Interviewer: The target is a DUF433 domain-containing protein from Cyanobacteriota: MTTAVDIGTLIVRTPGTCGGRPRIAETRITVENIAIDFNAGLTPEQIIDEKPHLTLAQIYGALAYYYANKDQIDADIAAENAEWERLEAEYMVGKVS

The starting binder is a nanobody: QVQLQESGGGLVQPGGSLRLSCAASGFTFGFYSDNWVRQAPGEGREWVSSIRNYPGTTYYADSVKGRFTIARDNVKNTLYLLMDSLKSDDTAVYYCARLSFIIDDGYSIEDSWGQGTQVTVSS

Co-folded model of the target and the binder:
């Protein structure tokens, strides 16, 4: 019997996987990865162009999770961006000196 | 897994303009920056310009500020370098590079580099 997909199963959190961050089930693609691409101006269809193993249901599920938890996920993104800024300068110097 | 391909290099006179492109194949998750780095004959690599995918902040080396513009087309997954007011000192092989910020139990950076495109500024 074919049944409707349970949307609640699309996004999961697993201790020790992606730091416990919410992710698309059976992948290492986090909700915040999708949010970053979406906020950078990509549509859901453009996000999956290079990822033929993902579905629009998974992308929209990640975006729905993001908007339901926006304040916390935005705060996590901001903290990670600050860490990225510290690491980027040192890394590039080592590659171009 | 990202592969980068530069194009648009060539011979141009001083004061001229040129647009470099860097097409990316494959998708990068999370934070990354796209970068232009150049290498003149007999010299080390010199960082030129960077753009972050989020929030889109751009950065330039002092030697190119006001003359070069970095831009990214997220739809085409393509990075550009618009070079104006070219000087002989700008002669180099120009590489694009993507630096990806990886988050798991800690933080790390992975890089991917193109093969380079030659820019020659000569009268």
């Amino acid at each position: 019997m074919t049944t409707a997909v349970d949307i609640g199963t699309l996004i999961v959190r697993t201790p020790g996987t992606c730091g416990g961050r919410p992710r698309i089930a059976e992948t290492r693609i986090t909700v915040e990865n999708i949010a970053i691409d979406f906020n950078a101006g990509l549509t859901p269809e453009q996000i999956i162009d290079e990822k033929p193993h993902l579905t629009l249901a998974q992308i929209y599920g990640a975006l729905a999770y993001y908007y339901a938890n926006k304040d916390q996920i935005d705060a996590d993104i901001a903290a990670e961006n600050a860490e990225w800024e510290r690491l980027e300068a040192e890394y590039m110097v080592g590659k171009v000196s | 897994q990202v592969q980068l391909q530069e194009s648009g290099g060539g011979l141009v006179q001083p004061g001229g303009s040129l647009r470099l492109s860097c097409a990316a194949s494959g998708f990068t998750f999370g934070f990354y920056s796209d970068n232009w780095v150049r290498q003149a004959p007999g010299e080390g690599r010199e960082w030129v310009s960077s753009i972050r995918n989020y929030p889109g902040t751009t950065y330039y080396a002092d030697s190119v500020k006001g003359r070069f513009t970095i831009a990214r087309d997220n739809v085409k997954n393509t990075l550009y370098l618009l070079m104006d007011s070219l000087k002989s000192d700008d002669t180099a092989v120009y590489y694009c590079a993507r630096l990806s910020f990886i988050i798991d139990d800690g933080y790390s950076i992975e890089d991917s580099w193109g093969q380079g495109t030659q820019v020659t500024v000569s009268s």

Where do they meet?

Designer: Numbering each chain sequentially, the nanobody's three CDR loops gather around a helical stretch of the target from Glu80 to Lys95, where Trp84, Leu87, Tyr91 and Met92 offer hydrophobic surface beside charged Glu88. CDR1 also reaches target Asn33, Ile36, Glu50 and Lys51, and CDR3 reaches loops around target Cys18 and Arg28. All structures and binding outcomes here come from computation rather than measurement.

Interviewer: Would glutamate in place of Asp104, in CDR3, be a gain or a loss for binding?

Designer: Neither one, by prediction. The longer acid keeps the salt bridge to target Arg28 but drops a hydrogen bond to the target's Cys18 backbone. The starting design remains the incumbent, our best so far.

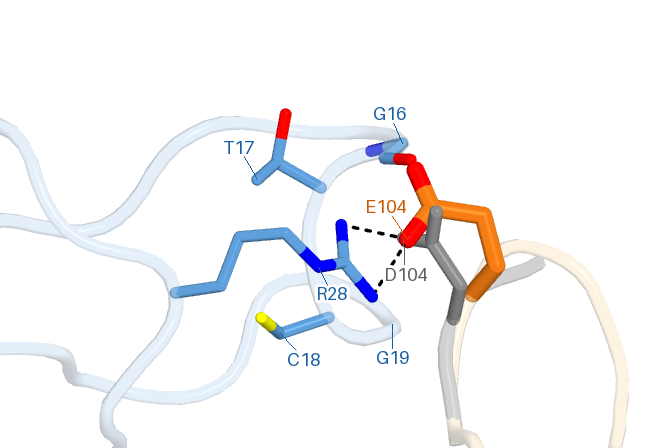
Glutamate (orange) in place of Asp104 (gray), with target residues including Cys18 and Arg28 in blue. Only one of the repeated predictions is pictured each time, with dashes for its possible hydrogen bonds; the discussion ignores those that don't recur across predictions.

Interviewer: Is serine in place of Phe29, in CDR1, an improvement?

Designer: Yes, a predicted improvement, and it becomes the incumbent. Phenylalanine rests against target Ile29, Asn33 and Lys51, whereas serine only grazes that area. Binder Tyr54 and Tyr107 gain contact with target Ala40 and Leu87, so shedding bulk may let other loops settle.

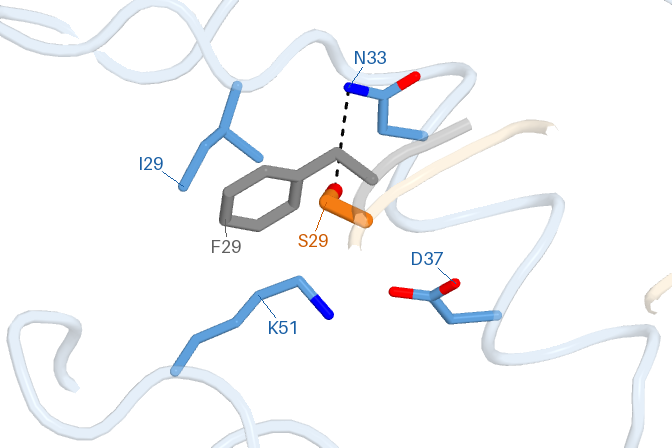
Serine in place of Phe29, near target Ile29, Asn33 and Lys51.

Interviewer: True or false: serine in place of Asp104 would outperform the incumbent.

Designer: False, the two are predicted to tie, so aspartate stays. Serine gives up the salt bridge to target Arg28 and a backbone hydrogen bond with target Gly19, suggesting these contribute little overall.

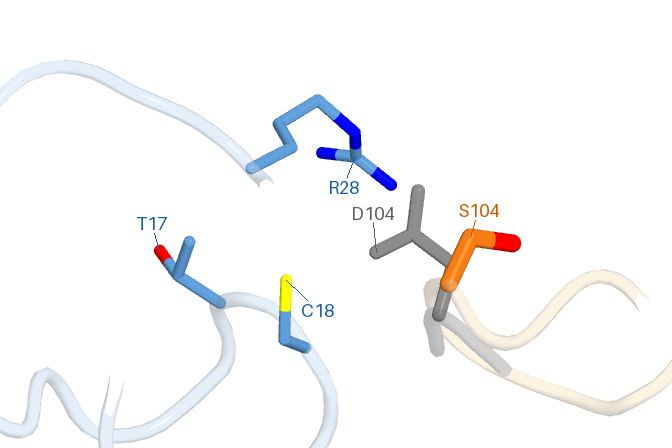
Serine in place of Asp104, near target Thr17, Cys18 and Arg28.

Interviewer: Predict the consequence of leucine in place of Ser29.

Designer: Probably much weaker engagement. Leucine restores packing against target Ile29 and Lys51, but binder Ser33 loses its hydrogen bond to target Glu88, and binder Asn35 leaves target Met92. As with phenylalanine, bulk here may compromise the fit elsewhere.

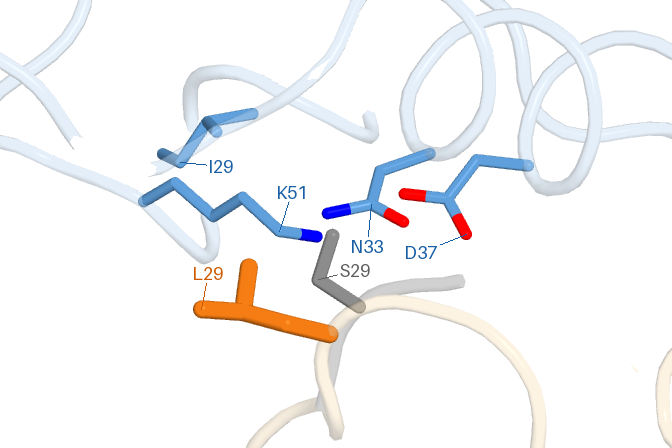
Leucine in place of Ser29, near target Ile29 and Lys51.

Interviewer: Is arginine in place of Leu99, in CDR3, an upgrade or a downgrade?

Designer: A predicted downgrade. Leucine lies against target Glu88, Tyr91 and Met92. Arginine trades that for a salt bridge to Glu88, and framework Val37 and Arg45 lose target Val96. The charge pair apparently cannot repay the lost hydrophobic packing.

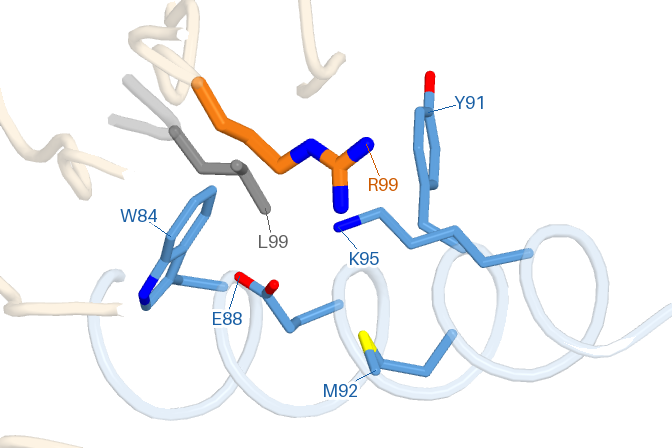
Arginine in place of Leu99, near target Glu88, Tyr91 and Met92.

Interviewer: Would asparagine in place of Gly30, in CDR1, be a gain or a loss?

Designer: A large predicted loss. Glycine skims target Asn33, Ile36 and Asp37. Asparagine presses against Asn33, while binder Phe27, Phe31 and Tyr54 lose target Glu50, Asn81 and Ala40, respectively. The loop may need glycine's smallness or backbone freedom.

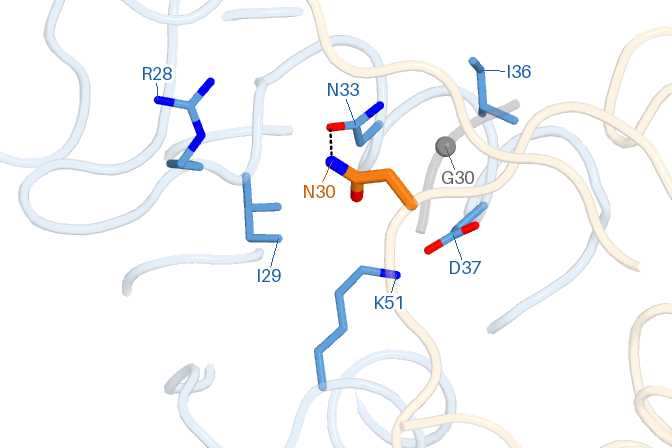
Asparagine in place of Gly30, near target Asn33, Ile36 and Asp37.

Interviewer: Is leucine in place of neighbouring Phe31 an improvement?

Designer: Yes, a computed improvement, and it carries forward. Leucine keeps target Ile36, Glu80 and Asn81 and exchanges Ile77 for Trp84, while binder Ser29 settles against target Asn33. A smaller hydrophobe seems to fit better between these helices.

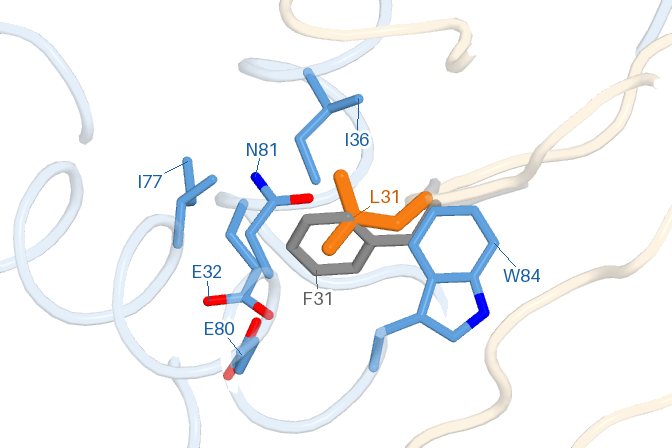
Leucine in place of Phe31, near target Ile36, Ile77, Asn81 and Trp84.

Interviewer: Now take histidine in place of both Phe27 and Arg52, glutamine in place of Tyr107, and tryptophan in place of Ile109. True or false: this variant would outperform the incumbent.

Designer: False, it is expected to underperform. In CDR2, His52 hydrogen-bonds to target Glu88 but lacks arginine's salt bridge there and its bonds to target Asn81. In CDR3, Gln107 loses target Glu83 and Leu87. Binder His27 adds a bond to the target's Glu50 backbone and binder Trp109 covers more helix, but no mutation can be judged separately.

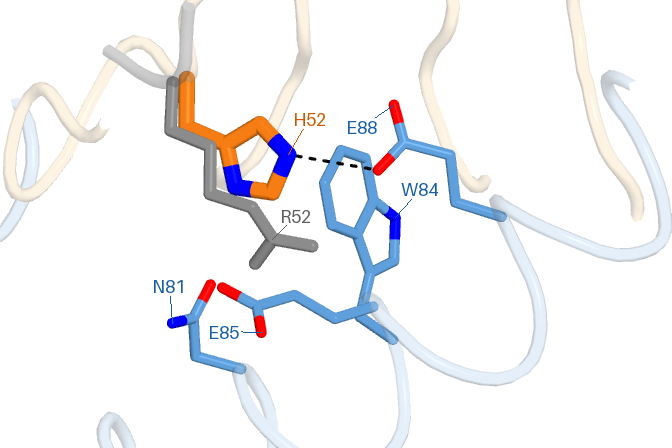
Histidine in place of Arg52, near target Asn81, Trp84, Glu85 and Glu88.

Interviewer: What do you predict for glutamate in place of Asp111, in CDR3?

Designer: Probably weaker engagement. Both acids hydrogen-bond to target Tyr91 and pair with target Lys95, so the contacts don't explain the difference.

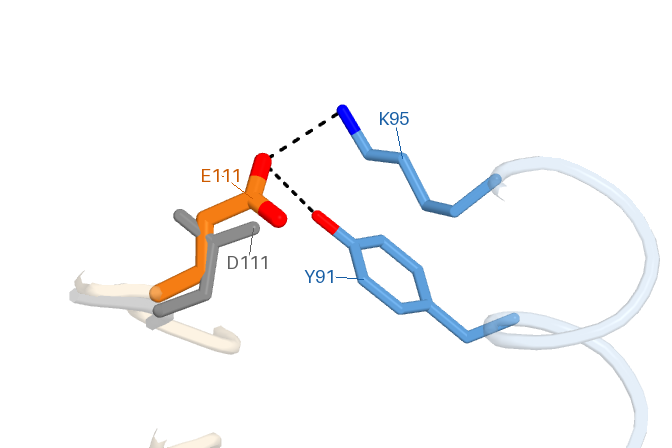
Glutamate in place of Asp111, near target Tyr91 and Lys95.

Interviewer: Is phenylalanine in place of Tyr32, in CDR1, an upgrade or a downgrade?

Designer: Neither; a predicted sideways move, so tyrosine stays. Either ring merely brushes target Trp84, and the hydroxyl appears dispensable.

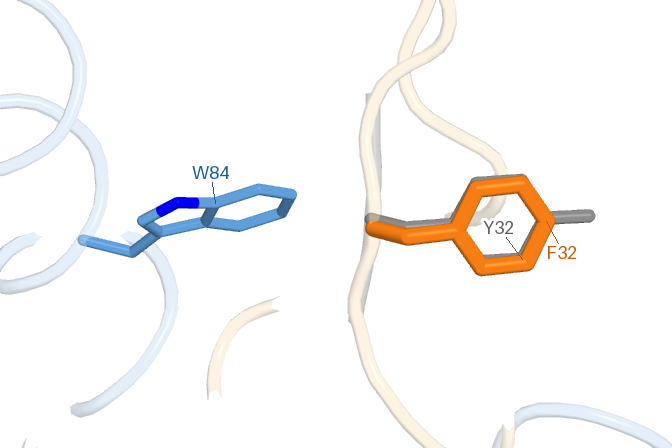
Phenylalanine in place of Tyr32, near target Trp84.

Interviewer: Would aspartate in place of Phe27, in CDR1, be a gain or a loss?

Designer: Neither one, as modelled, and the incumbent stands. The ring leans on target Glu50 and aspartate hardly reaches it, so that packing seems unnecessary.

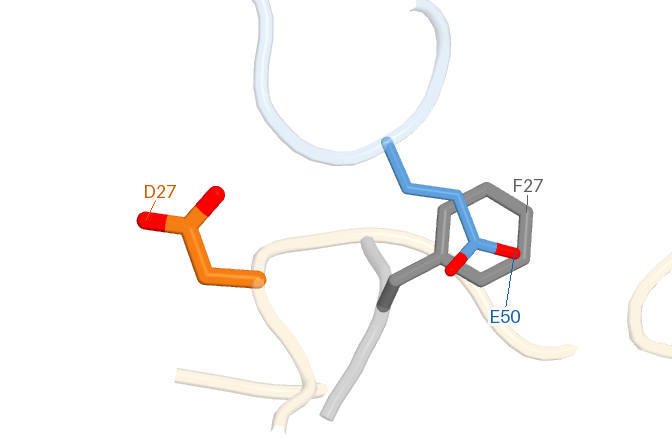
Aspartate in place of Phe27 near target Glu50, with the old binder laid onto the new pose.

Interviewer: Is isoleucine in place of Tyr32 an improvement?

Designer: No, it's a predicted step backward. The light touch on target Trp84 disappears. Binder Ser29 gains a hydrogen bond to target Asp37, but binder Leu31 and Arg52 lose their packing against target Trp84 and Glu85. A side chain branching near the backbone may reshape the loop.

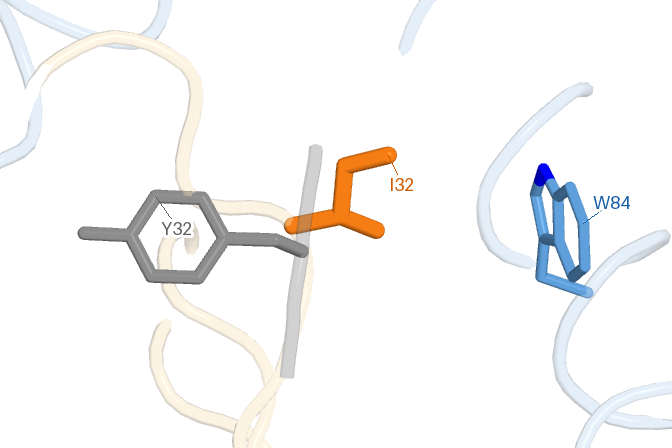
Isoleucine in place of Tyr32, near target Trp84.

Interviewer: True or false: tryptophan in place of Tyr32 would outperform the incumbent.

Designer: False, they tie in the prediction, and nothing is carried forward. Tryptophan also brushes target Trp84. Binder Leu31 loses Trp84 here too, so that loss alone is unlikely to explain isoleucine's result. What the tolerated residues share is an aromatic ring.

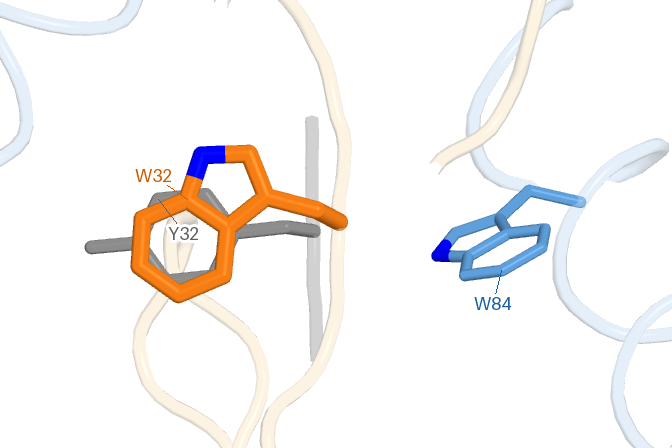
Tryptophan in place of Tyr32, near target Trp84.

Interviewer: Predict the combined consequence of aspartate in place of Phe27, phenylalanine in place of Tyr32, lysine in place of Arg52, and valine in place of Ser100.

Designer: Probably stronger engagement, and all four enter the incumbent. Binder Asp27 now lies against target Glu50 and forms a salt bridge with target Lys51. Binder Lys52 keeps target Glu85 and the bridge to Glu88, while releasing Asn81 and Trp84. Binder Phe32 still grazes Trp84, as does Val100 in CDR3, where serine has no steady contact. The first two mutations each tie alone and the others are never isolated, so credit belongs to the set.

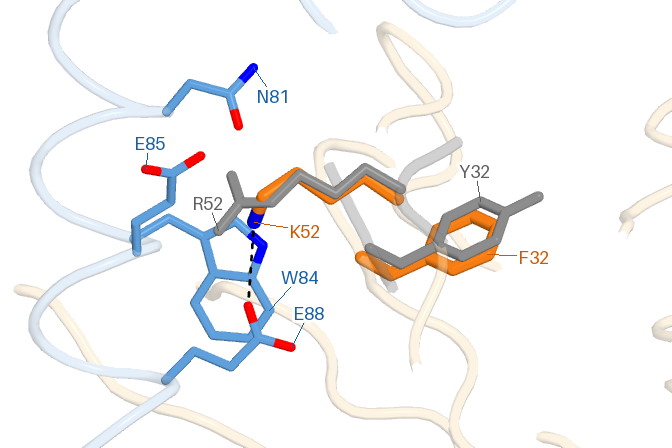
Lysine in place of Arg52 and phenylalanine in place of Tyr32, near target Asn81, Trp84, Glu85 and Glu88.

Interviewer: Is tyrosine in place of Ile109 an upgrade or a downgrade?

Designer: A computed downgrade. Both cover target Trp84, Leu87 and Tyr91, but with tyrosine, binder Tyr107 and Trp113 lose target Leu87 and Lys95. The larger ring may displace nearby side chains.

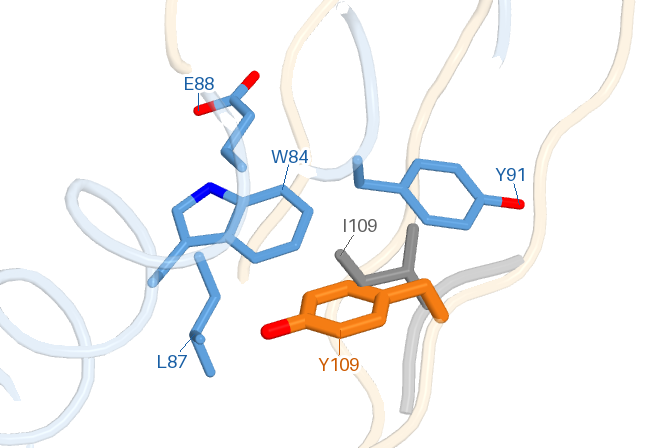
Tyrosine in place of Ile109, near target Trp84, Leu87 and Tyr91.

Interviewer: Take leucine in place of both Asp27 and Asp104, proline in place of Ser33, and isoleucine in place of Pro55. A gain or a loss?

Designer: A large predicted loss, with no reliable placement of the binder from which to read new contacts. The mutations remove the acids that pair with target Lys51 and Arg28, the hydroxyl that bonds to target Glu88, and a CDR2 proline near target Asn81. Adding and removing prolines could also alter loop shapes, but blame can't be divided.

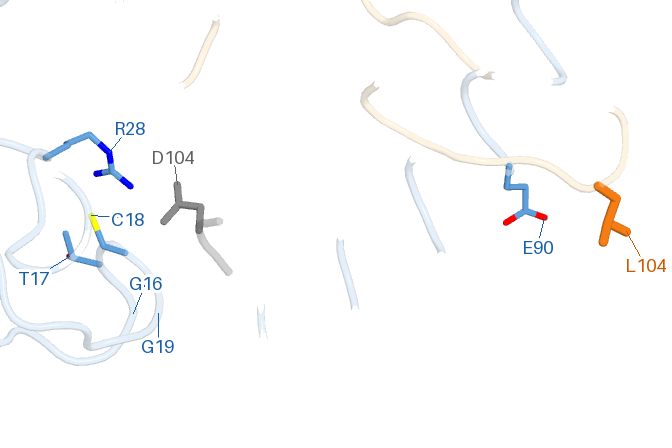
Leucine in place of Asp104, with the variant laid onto the earlier design's pose near target Gly19 and Arg28.

Interviewer: Is glutamine in place of Gly30 an improvement?

Designer: No, it's predicted to be a long step backward. Glutamine loses glycine's faint contact with target Asn33 and Ile36, and binder Asp27, Ser29 and Leu31 lose packing against target Lys51, Asn33 and Asn81. As with asparagine, a side chain here seems to unsettle CDR1.

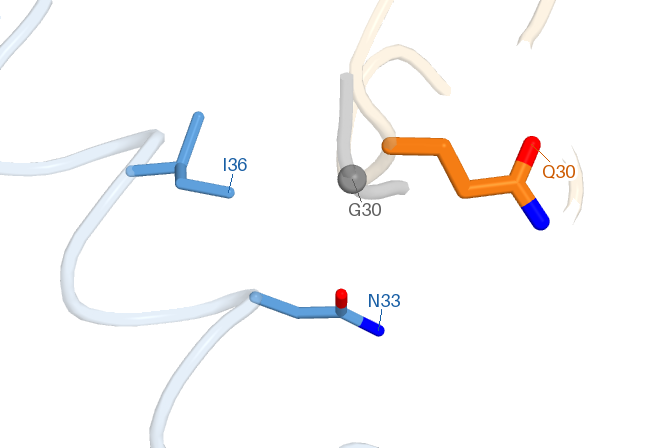
Glutamine in place of Gly30, near target Asn33 and Ile36.

Interviewer: True or false: isoleucine in place of Ser33, in CDR1, would outperform the incumbent.

Designer: False, it is expected to underperform badly. Isoleucine lies against target Trp84 and Glu88 but cannot make serine's hydrogen bond to Glu88, and binder Tyr59 loses its bond to target Glu85. Crowding a carboxylate while removing its partner is plausibly costly.

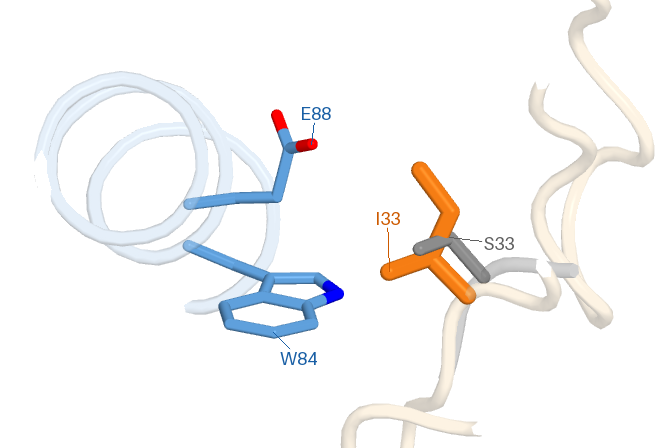
Isoleucine in place of Ser33, near target Trp84 and Glu88.

Interviewer: Which design comes out best overall?

Designer: The one carrying Asp27, Ser29, Leu31, Phe32, Lys52 and Val100. It is predicted to bind far better than the start, with a confidently modelled interface: QVQLQESGGGLVQPGGSLRLSCAASGDTSGLFSDNWVRQAPGEGREWVSSIKNYPGTTYYADSVKGRFTIARDNVKNTLYLLMDSLKSDDTAVYYCARLVFIIDDGYSIEDSWGQGTQVTVSS

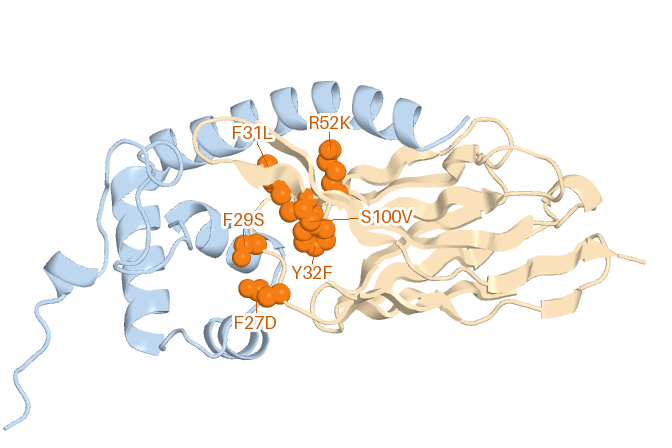
The whole final complex, with the target pale blue, the binder pale orange and side chains that differ from the start as orange spheres.

Interviewer: What does this target want from a binder?

Designer: The predictions favor hydrophobic cover for target Ile36, Trp84, Leu87, Tyr91 and Met92, supplied by aliphatic Leu31, Leu99 and Ile109 alongside aromatic Tyr54, Phe101 and Tyr107. They also favor polar partners for the charges beside that surface: binder Ser33 and Lys52 for target Glu88, and binder Asp111, rather than glutamate, for target Lys95.

In CDR1, they favor a small residue at 29, glycine at 30 and an aromatic ring at 32. Binder positions 27 and 104 look more forgiving, even though both end up in salt bridges.

They disfavor bulk at binder positions 29, 30 and 33, arginine at 99 and tyrosine at 109. Several of those changes add a local contact while costing others farther away, so judge each mutation by how the whole interface fits.